# Fitting a nanobody to a bacterial nucleotidyl transferase domain protein

Target sequence: MQASDRQIVSEFRDRLKNIASILDLRIFGSRAEGNAREESDLDVFIKLSDLDRPLREKIHDLAWEVGFEYDRVISTFVVTEAQLQTEAVGASPLLTKVFEEGIVVT

Starting nanobody: QVQLQESGGGLVQAGGSLRLSCTTSGRTSSIAVISWFRQAPGEEREFVGAILWSGSPTYYADSVKGRFTISRDNAKNTFYLQMNSLKTEDTAVYYCAAARRESSRTPDRIDYWGQGTQVTVSS

The target is a bacterial polymerase nucleotidyl transferase domain-containing protein. Its site includes a helical face bearing His60, Asp61, Trp64, Glu65, Phe68 and Glu69, with Val73 on a strand and Glu38, Glu39 and Asp71 in loops.

All structures and binding changes here come from computational prediction, not measurement. Each step alters the baseline, the best design so far, which changes only when a variant beats it. Numbering is sequential along each chain, not by an antibody scheme.

## CDR3 and the acidic loops

Step 1. What does T58M/R109Y do? Binder Thr58 grazes target Trp64, while Arg109 forms a salt bridge with target Asp71.

Result: The variant is expected to be a much weaker binder, and no reliable pose emerges. Tyrosine may suit this acidic patch less than a positive side chain, though Met58 could share the blame.

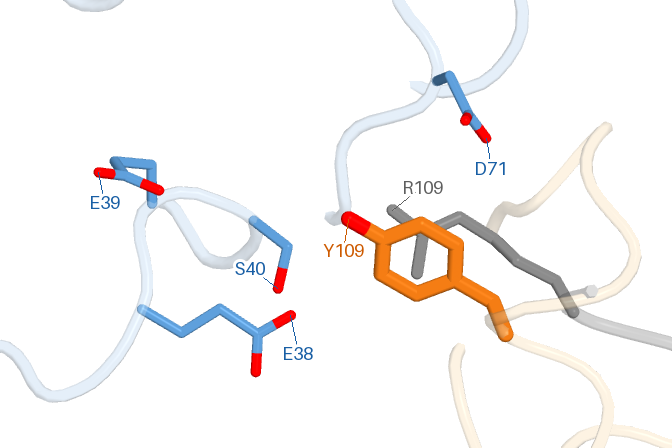
R109Y near target Glu38, Glu39 and Asp71, with the old side chain gray, the new one orange and target residues blue. Dashes in these pictures mark polar contacts in a single prediction; the discussion ignores those that don't recur across predictions.

Step 2. How does S103R/S104A fare? Binder Ser103 hydrogen-bonds to target Asp71 and touches Arg72; its neighbor Ser104 skims target Phe68 and Asp71.

Result: It comes out ahead in the prediction, and both substitutions are kept. Arg103 retains a hydrogen bond to the target's Asp71 backbone, adds a salt bridge to that residue and reaches Val73. Ala104 meets target Phe68, while binder Arg105 loses its Asp71 contacts. The new charge pairing plausibly helps, but neither substitution is tested alone.

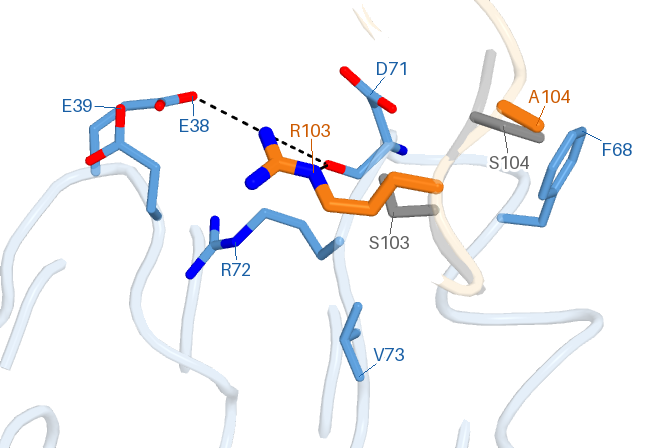
S103R/S104A with target Phe68, Asp71, Arg72 and Val73.

Step 3. What follows from R101H/R105D? Binder Arg101 makes a salt bridge with target Asp41, and Arg105 rests against target Phe68.

Result: The pair is predicted to diminish binding sharply, leaving the nanobody's placement uncertain. Removing two positive charges and adding a negative one probably suits this acidic surface poorly.

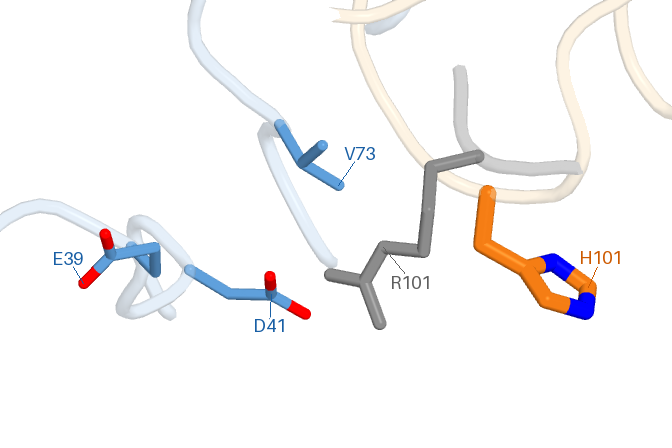
R101H overlaid on the baseline pose, near target Glu39, Asp41 and Val73.

## From the helix to Asp71

Step 4. Does V33W/P57S help or hurt? Binder Val33 in CDR1 contacts target Trp64, and Pro57 in CDR2 lies against target Asp61, Trp64 and Glu65.

Result: This variant falls behind in the prediction. Trp33 touches both target aromatics and Ser57 hydrogen-bonds to target Glu65, but Trp64 loses its packing with binder Tyr59 and its hydrogen bond to the binder's Glu102 backbone. The large new ring may displace its neighbors.

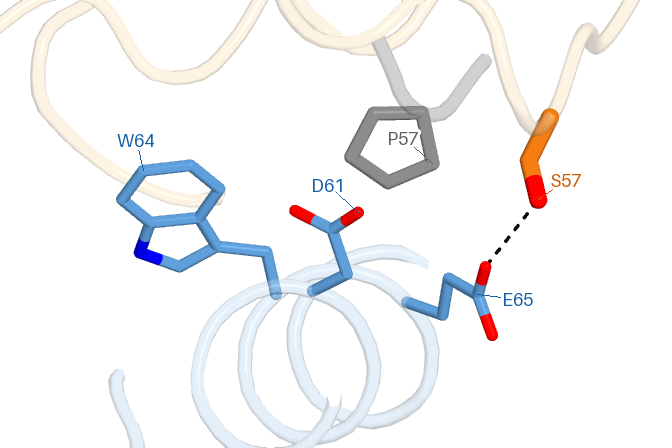
P57S beside target Asp61, Trp64 and Glu65.

Step 5. What about P57Y/E102W/R109Y? Binder Pro57 sits on the helix, Glu102 hydrogen-bonds to target His60 and Trp64, and Arg109 pairs with target Asp71.

Result: A far weaker binder is expected, with no dependable pose. Three added aromatic side chains may crowd the interface while removing polar contacts.

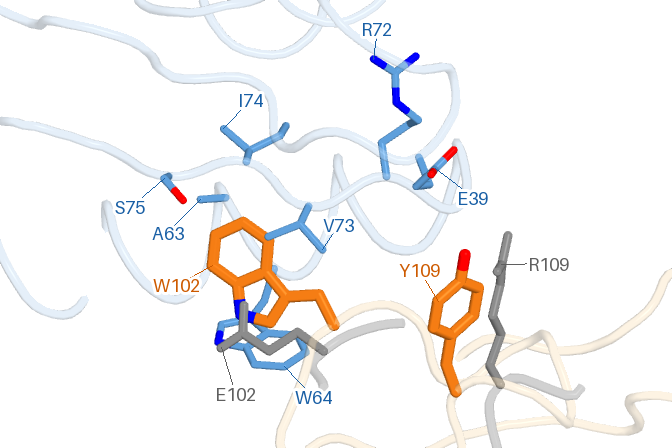
E102W/R109Y with target Glu39, Trp64 and Val73.

Step 6. How does P57I/R103E compare? Binder Pro57 touches target Asp61, Trp64 and Glu65, and Arg103 has its salt bridge to target Asp71.

Result: It lands far behind in the prediction and cannot be placed reliably. Repulsion between Glu103 and the target's acidic loops is a likely cause, although Ile57 may contribute.

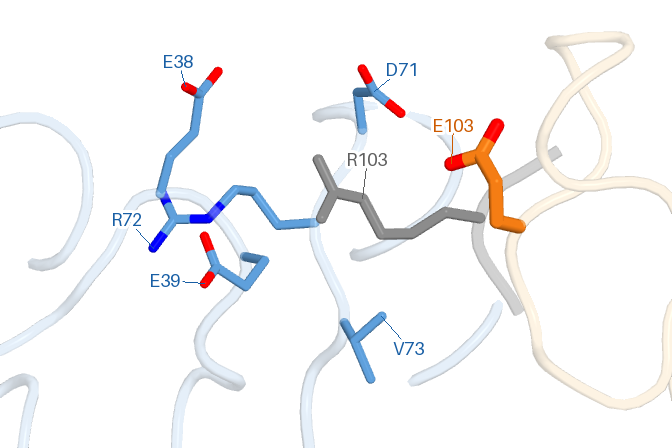
R103E near target Glu38, Glu39 and Asp71.

Step 7. What happens with P57A/R109K? Binder Pro57 contacts the helix around target Trp64, and Arg109 forms a salt bridge with target Asp71.

Result: The pair is predicted to boost binding and joins the baseline. Ala57 keeps proline's contacts, while Lys109 only brushes target Glu39 and Asp71, so that salt bridge appears dispensable. New hydrogen bonds link binder Ser56 to target Asp61 and binder Arg105 to the target's Phe68 backbone. Removing the rigid proline may let CDR2 settle, though the two effects cannot be separated.

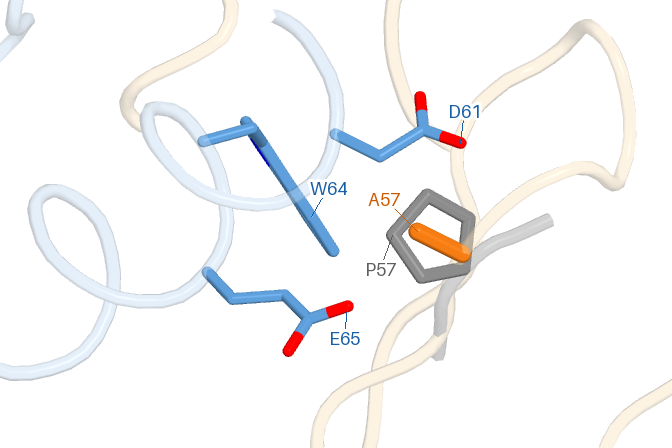
P57A beside target Asp61, Trp64 and Glu65.

Step 8. Where does L52P/R103S/D108E land? Binder Leu52 touches target His60 and Trp64, Arg103 now pairs with target Glu39 and Asp71, and Asp108 makes no lasting contact.

Result: The variant is expected to be a weaker binder. Ser103 hydrogen-bonds to target Asp71 but forms no salt bridges, Pro52 keeps only target Trp64, and binder Glu102 loses its hydrogen bonds. These losses apparently outweigh new Asp71 contacts from binder Arg105 and Lys109.

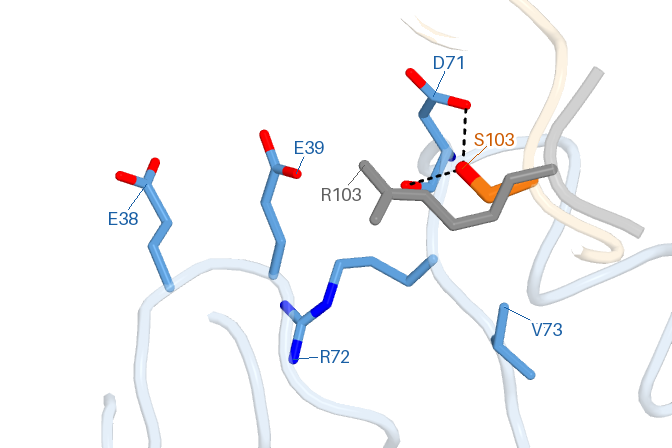
R103S with target Glu39, Asp71 and Val73.

## Around Trp64 and Phe68

Step 9. What is the effect of S35D/T58S/A104S? Binder Ser35 grazes target Phe68, Thr58 skims target Trp64 and Glu65, and Ala104 rests on Phe68.

Result: The prediction puts it ahead, and all three substitutions carry forward. The new side chains make only glancing contact; binder Arg105 gains target Asp71, while Arg103 leaves target Arg72. These small shifts do not explain the gain.

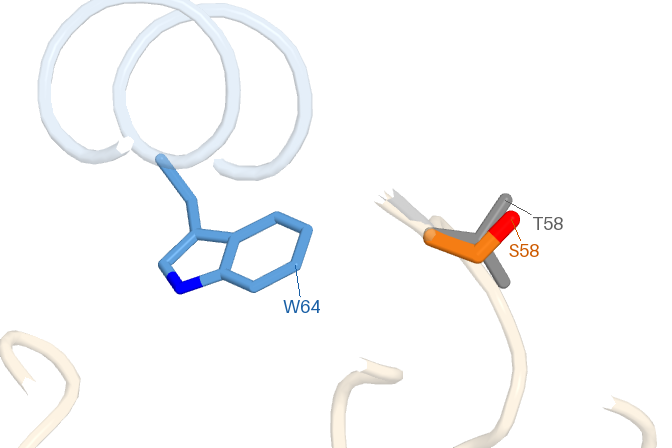
T58S beside target Trp64.

Step 10. Does S56R/Y59G help or hurt? Binder Ser56 hydrogen-bonds to target Asp61, and Tyr59 spans target Trp64, Phe68 and Glu69.

Result: Binding is predicted to diminish. Arg56 gains a salt bridge to target Asp61, but Gly59 scarcely reaches the helix, and binder Val33, Ala50 and Ala57 each lose contact with part of it. Losing the tyrosine ring probably costs more than the charge pair returns.

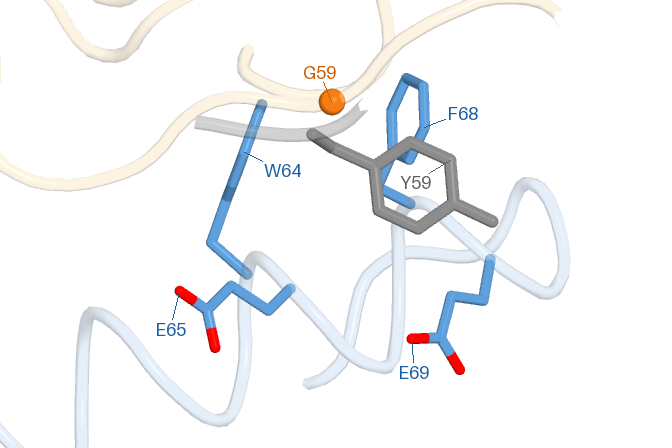
Y59G with target Trp64, Phe68 and Glu69.

Step 11. How does A57H/Y59F fare? Binder Ala57 lies against target Asp61, Trp64 and Glu65, and Tyr59 covers both target aromatics and Glu69.

Result: It comes out far behind in the prediction. Both positions keep their packing and His57 adds a hydrogen bond to target Glu65, while binder Arg103 loses target Val73. The contacts do not account for so large a drop.

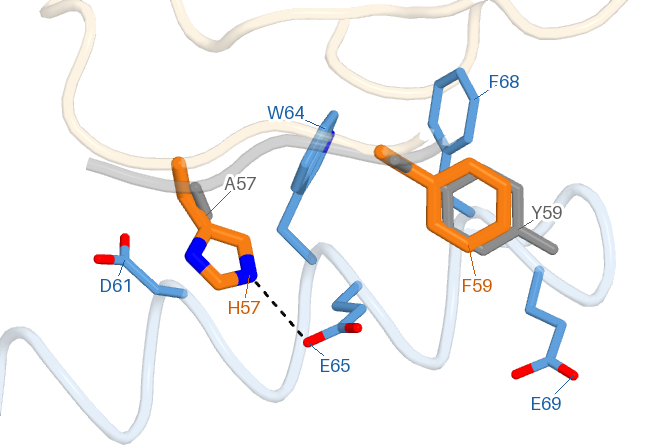
A57H/Y59F along target Asp61, Trp64, Glu65 and Phe68.

Step 12. What does D35F/Y59F do? Binder Asp35 is at the edge of target Phe68, which Tyr59 contacts directly.

Result: A much weaker binder is expected, without a trustworthy pose. Phe35 may be too large, or the tyrosine hydroxyl may matter, since step 11 also removes it.

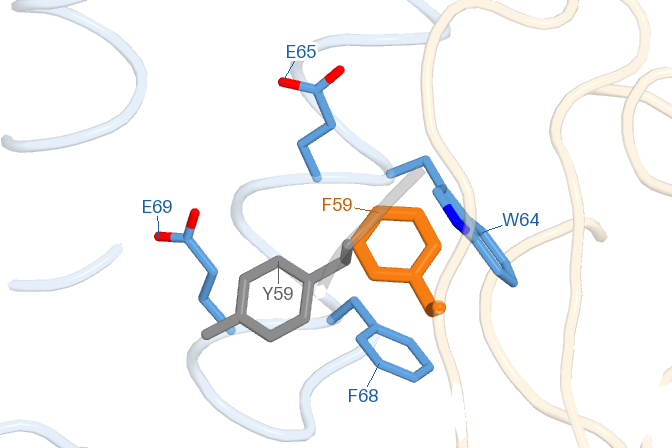
Y59F near target Trp64, Phe68 and Glu69.

## CDR2 and CDR3 along the helix

Step 13. What comes of E102N/R105F? Binder Glu102 hydrogen-bonds to target His60 and Trp64. Binder Arg105 bonds to the target's Phe68 backbone and touches Asp71.

Result: Predicted binding falls steeply, and the pose is unresolved. Asparagine may be too short to reach target His60, and a phenylalanine side chain cannot donate arginine's hydrogen bond.

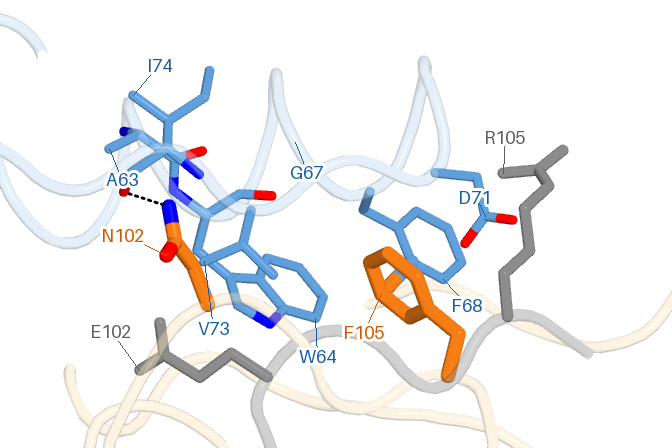
E102N/R105F with target Trp64, Phe68 and Asp71.

Step 14. How does L52W/S56R/R105H compare? Binder Leu52 meets target Trp64, Ser56 bonds to target Asp61, and Arg105 lies along target Phe68 and Asp71.

Result: It trails far behind in the prediction, with no settled pose. Arg56 is accommodated in step 10, so bulk at 52 or the loss of Arg105 seems the likelier cause.

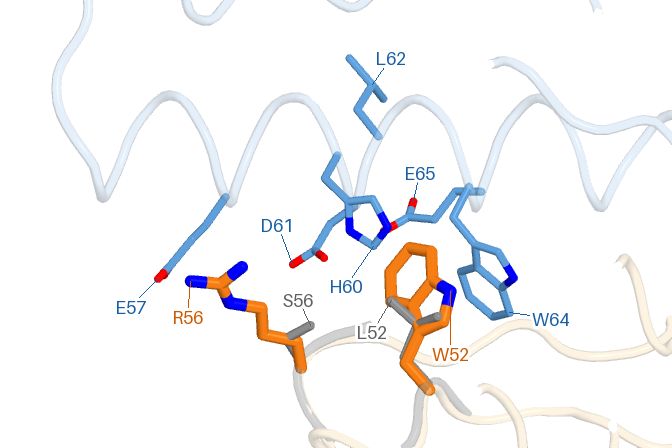
L52W/S56R overlaid on the baseline pose, near target His60, Asp61 and Trp64.

Step 15. What about A50L/S56M? Binder Ala50 sits against target Trp64 and Phe68, and Ser56 hydrogen-bonds to target Asp61.

Result: The pair is predicted to diminish binding greatly, and no reliable complex emerges. Leucine may overfill the space beside the rings, while methionine lacks serine's hydroxyl.

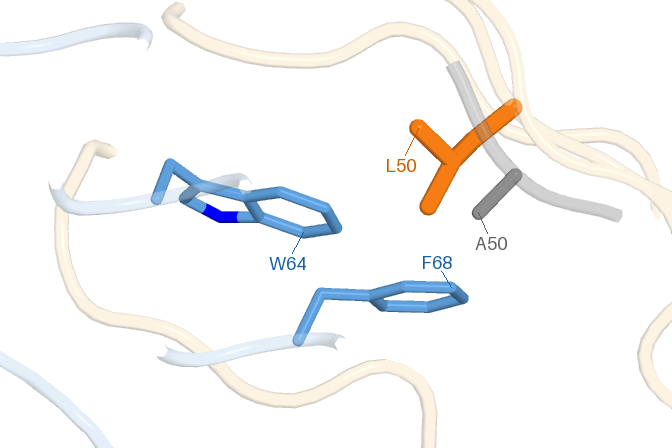
A50L beside target Trp64 and Phe68.

Step 16. Where does Y59F/R103S/R105F land? Binder Tyr59 covers the target aromatics, Arg103 pairs with target Asp71, and Arg105 bonds to the target's Phe68 backbone.

Result: The variant is expected to be a far weaker binder, and its placement is unclear. Losing both arginines probably reduces attraction to the acidic site, and Phe59 may add to the cost.

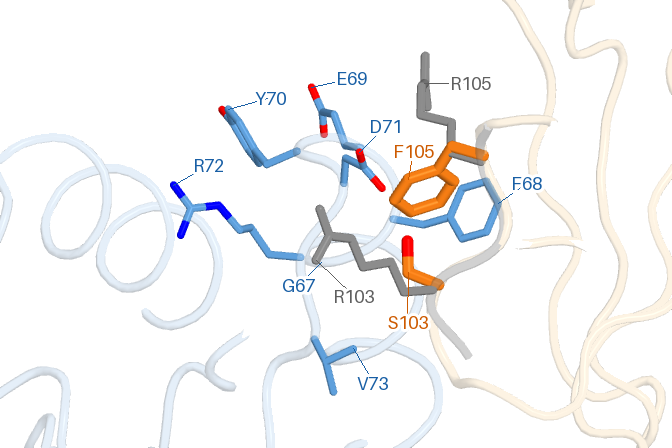
R103S/R105F overlaid on the baseline pose, near target Phe68, Asp71 and Val73.

Step 17. What happens with A57R/Y59F/R105Y? Binder Ala57 and Tyr59 both contact target Trp64, and Arg105 touches target Phe68 and Asp71.

Result: The prediction places it far behind, with no dependable pose. Net charge is unchanged, suggesting that shape and the location of charge matter.

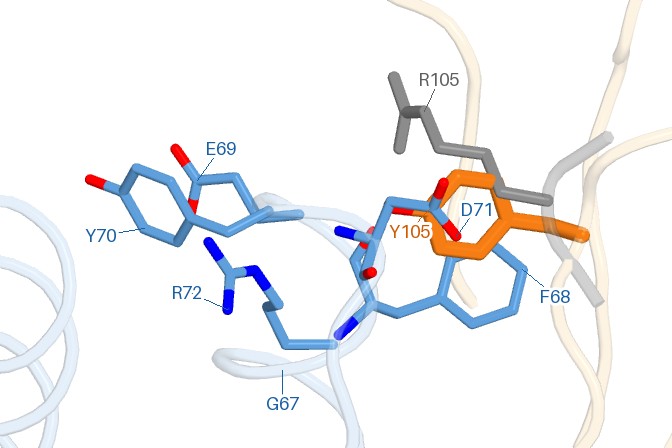
R105Y overlaid on the baseline pose, near target Phe68, Glu69 and Asp71.

## The whole interface

The best design comes from step 9 and carries S35D/P57A/T58S/S103R/R109K, with position 104 back to serine. It is expected to be a much stronger binder than the start, although confidence in its predicted interface is only moderate.

Best design: QVQLQESGGGLVQAGGSLRLSCTTSGRTSSIAVIDWFRQAPGEEREFVGAILWSGSASYYADSVKGRFTISRDNAKNTFYLQMNSLKTEDTAVYYCAAARRERSRTPDKIDYWGQGTQVTVSS

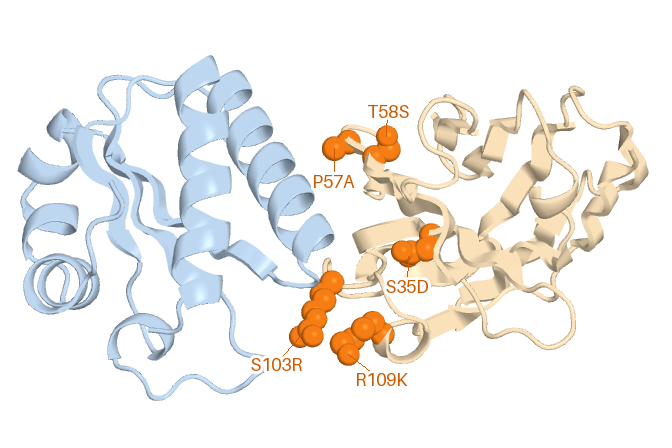
The whole complex, with the target pale blue, the binder pale orange and side chains that differ from the start as orange spheres.

The predictions favor a binder that surrounds target Trp64 and Phe68 with compact Val33, Ala50 and Ala57, aliphatic Leu52, and the rings of framework Phe47 and CDR2 Tyr59. Polar binder residues complete the fit: Ser56 bonds to target Asp61, Glu102 to His60, Arg103 to Asp71, and Arg105 to the Phe68 backbone. Lysine is acceptable at binder position 109.

They disfavor variants with acidic residues at binder positions 103 or 105, aromatics at 105 or 109, added bulk at 33, 35, 50, 52 or 57, or a replacement for Tyr59 or Glu102. Because every step combines substitutions, each of these preferences remains an inference.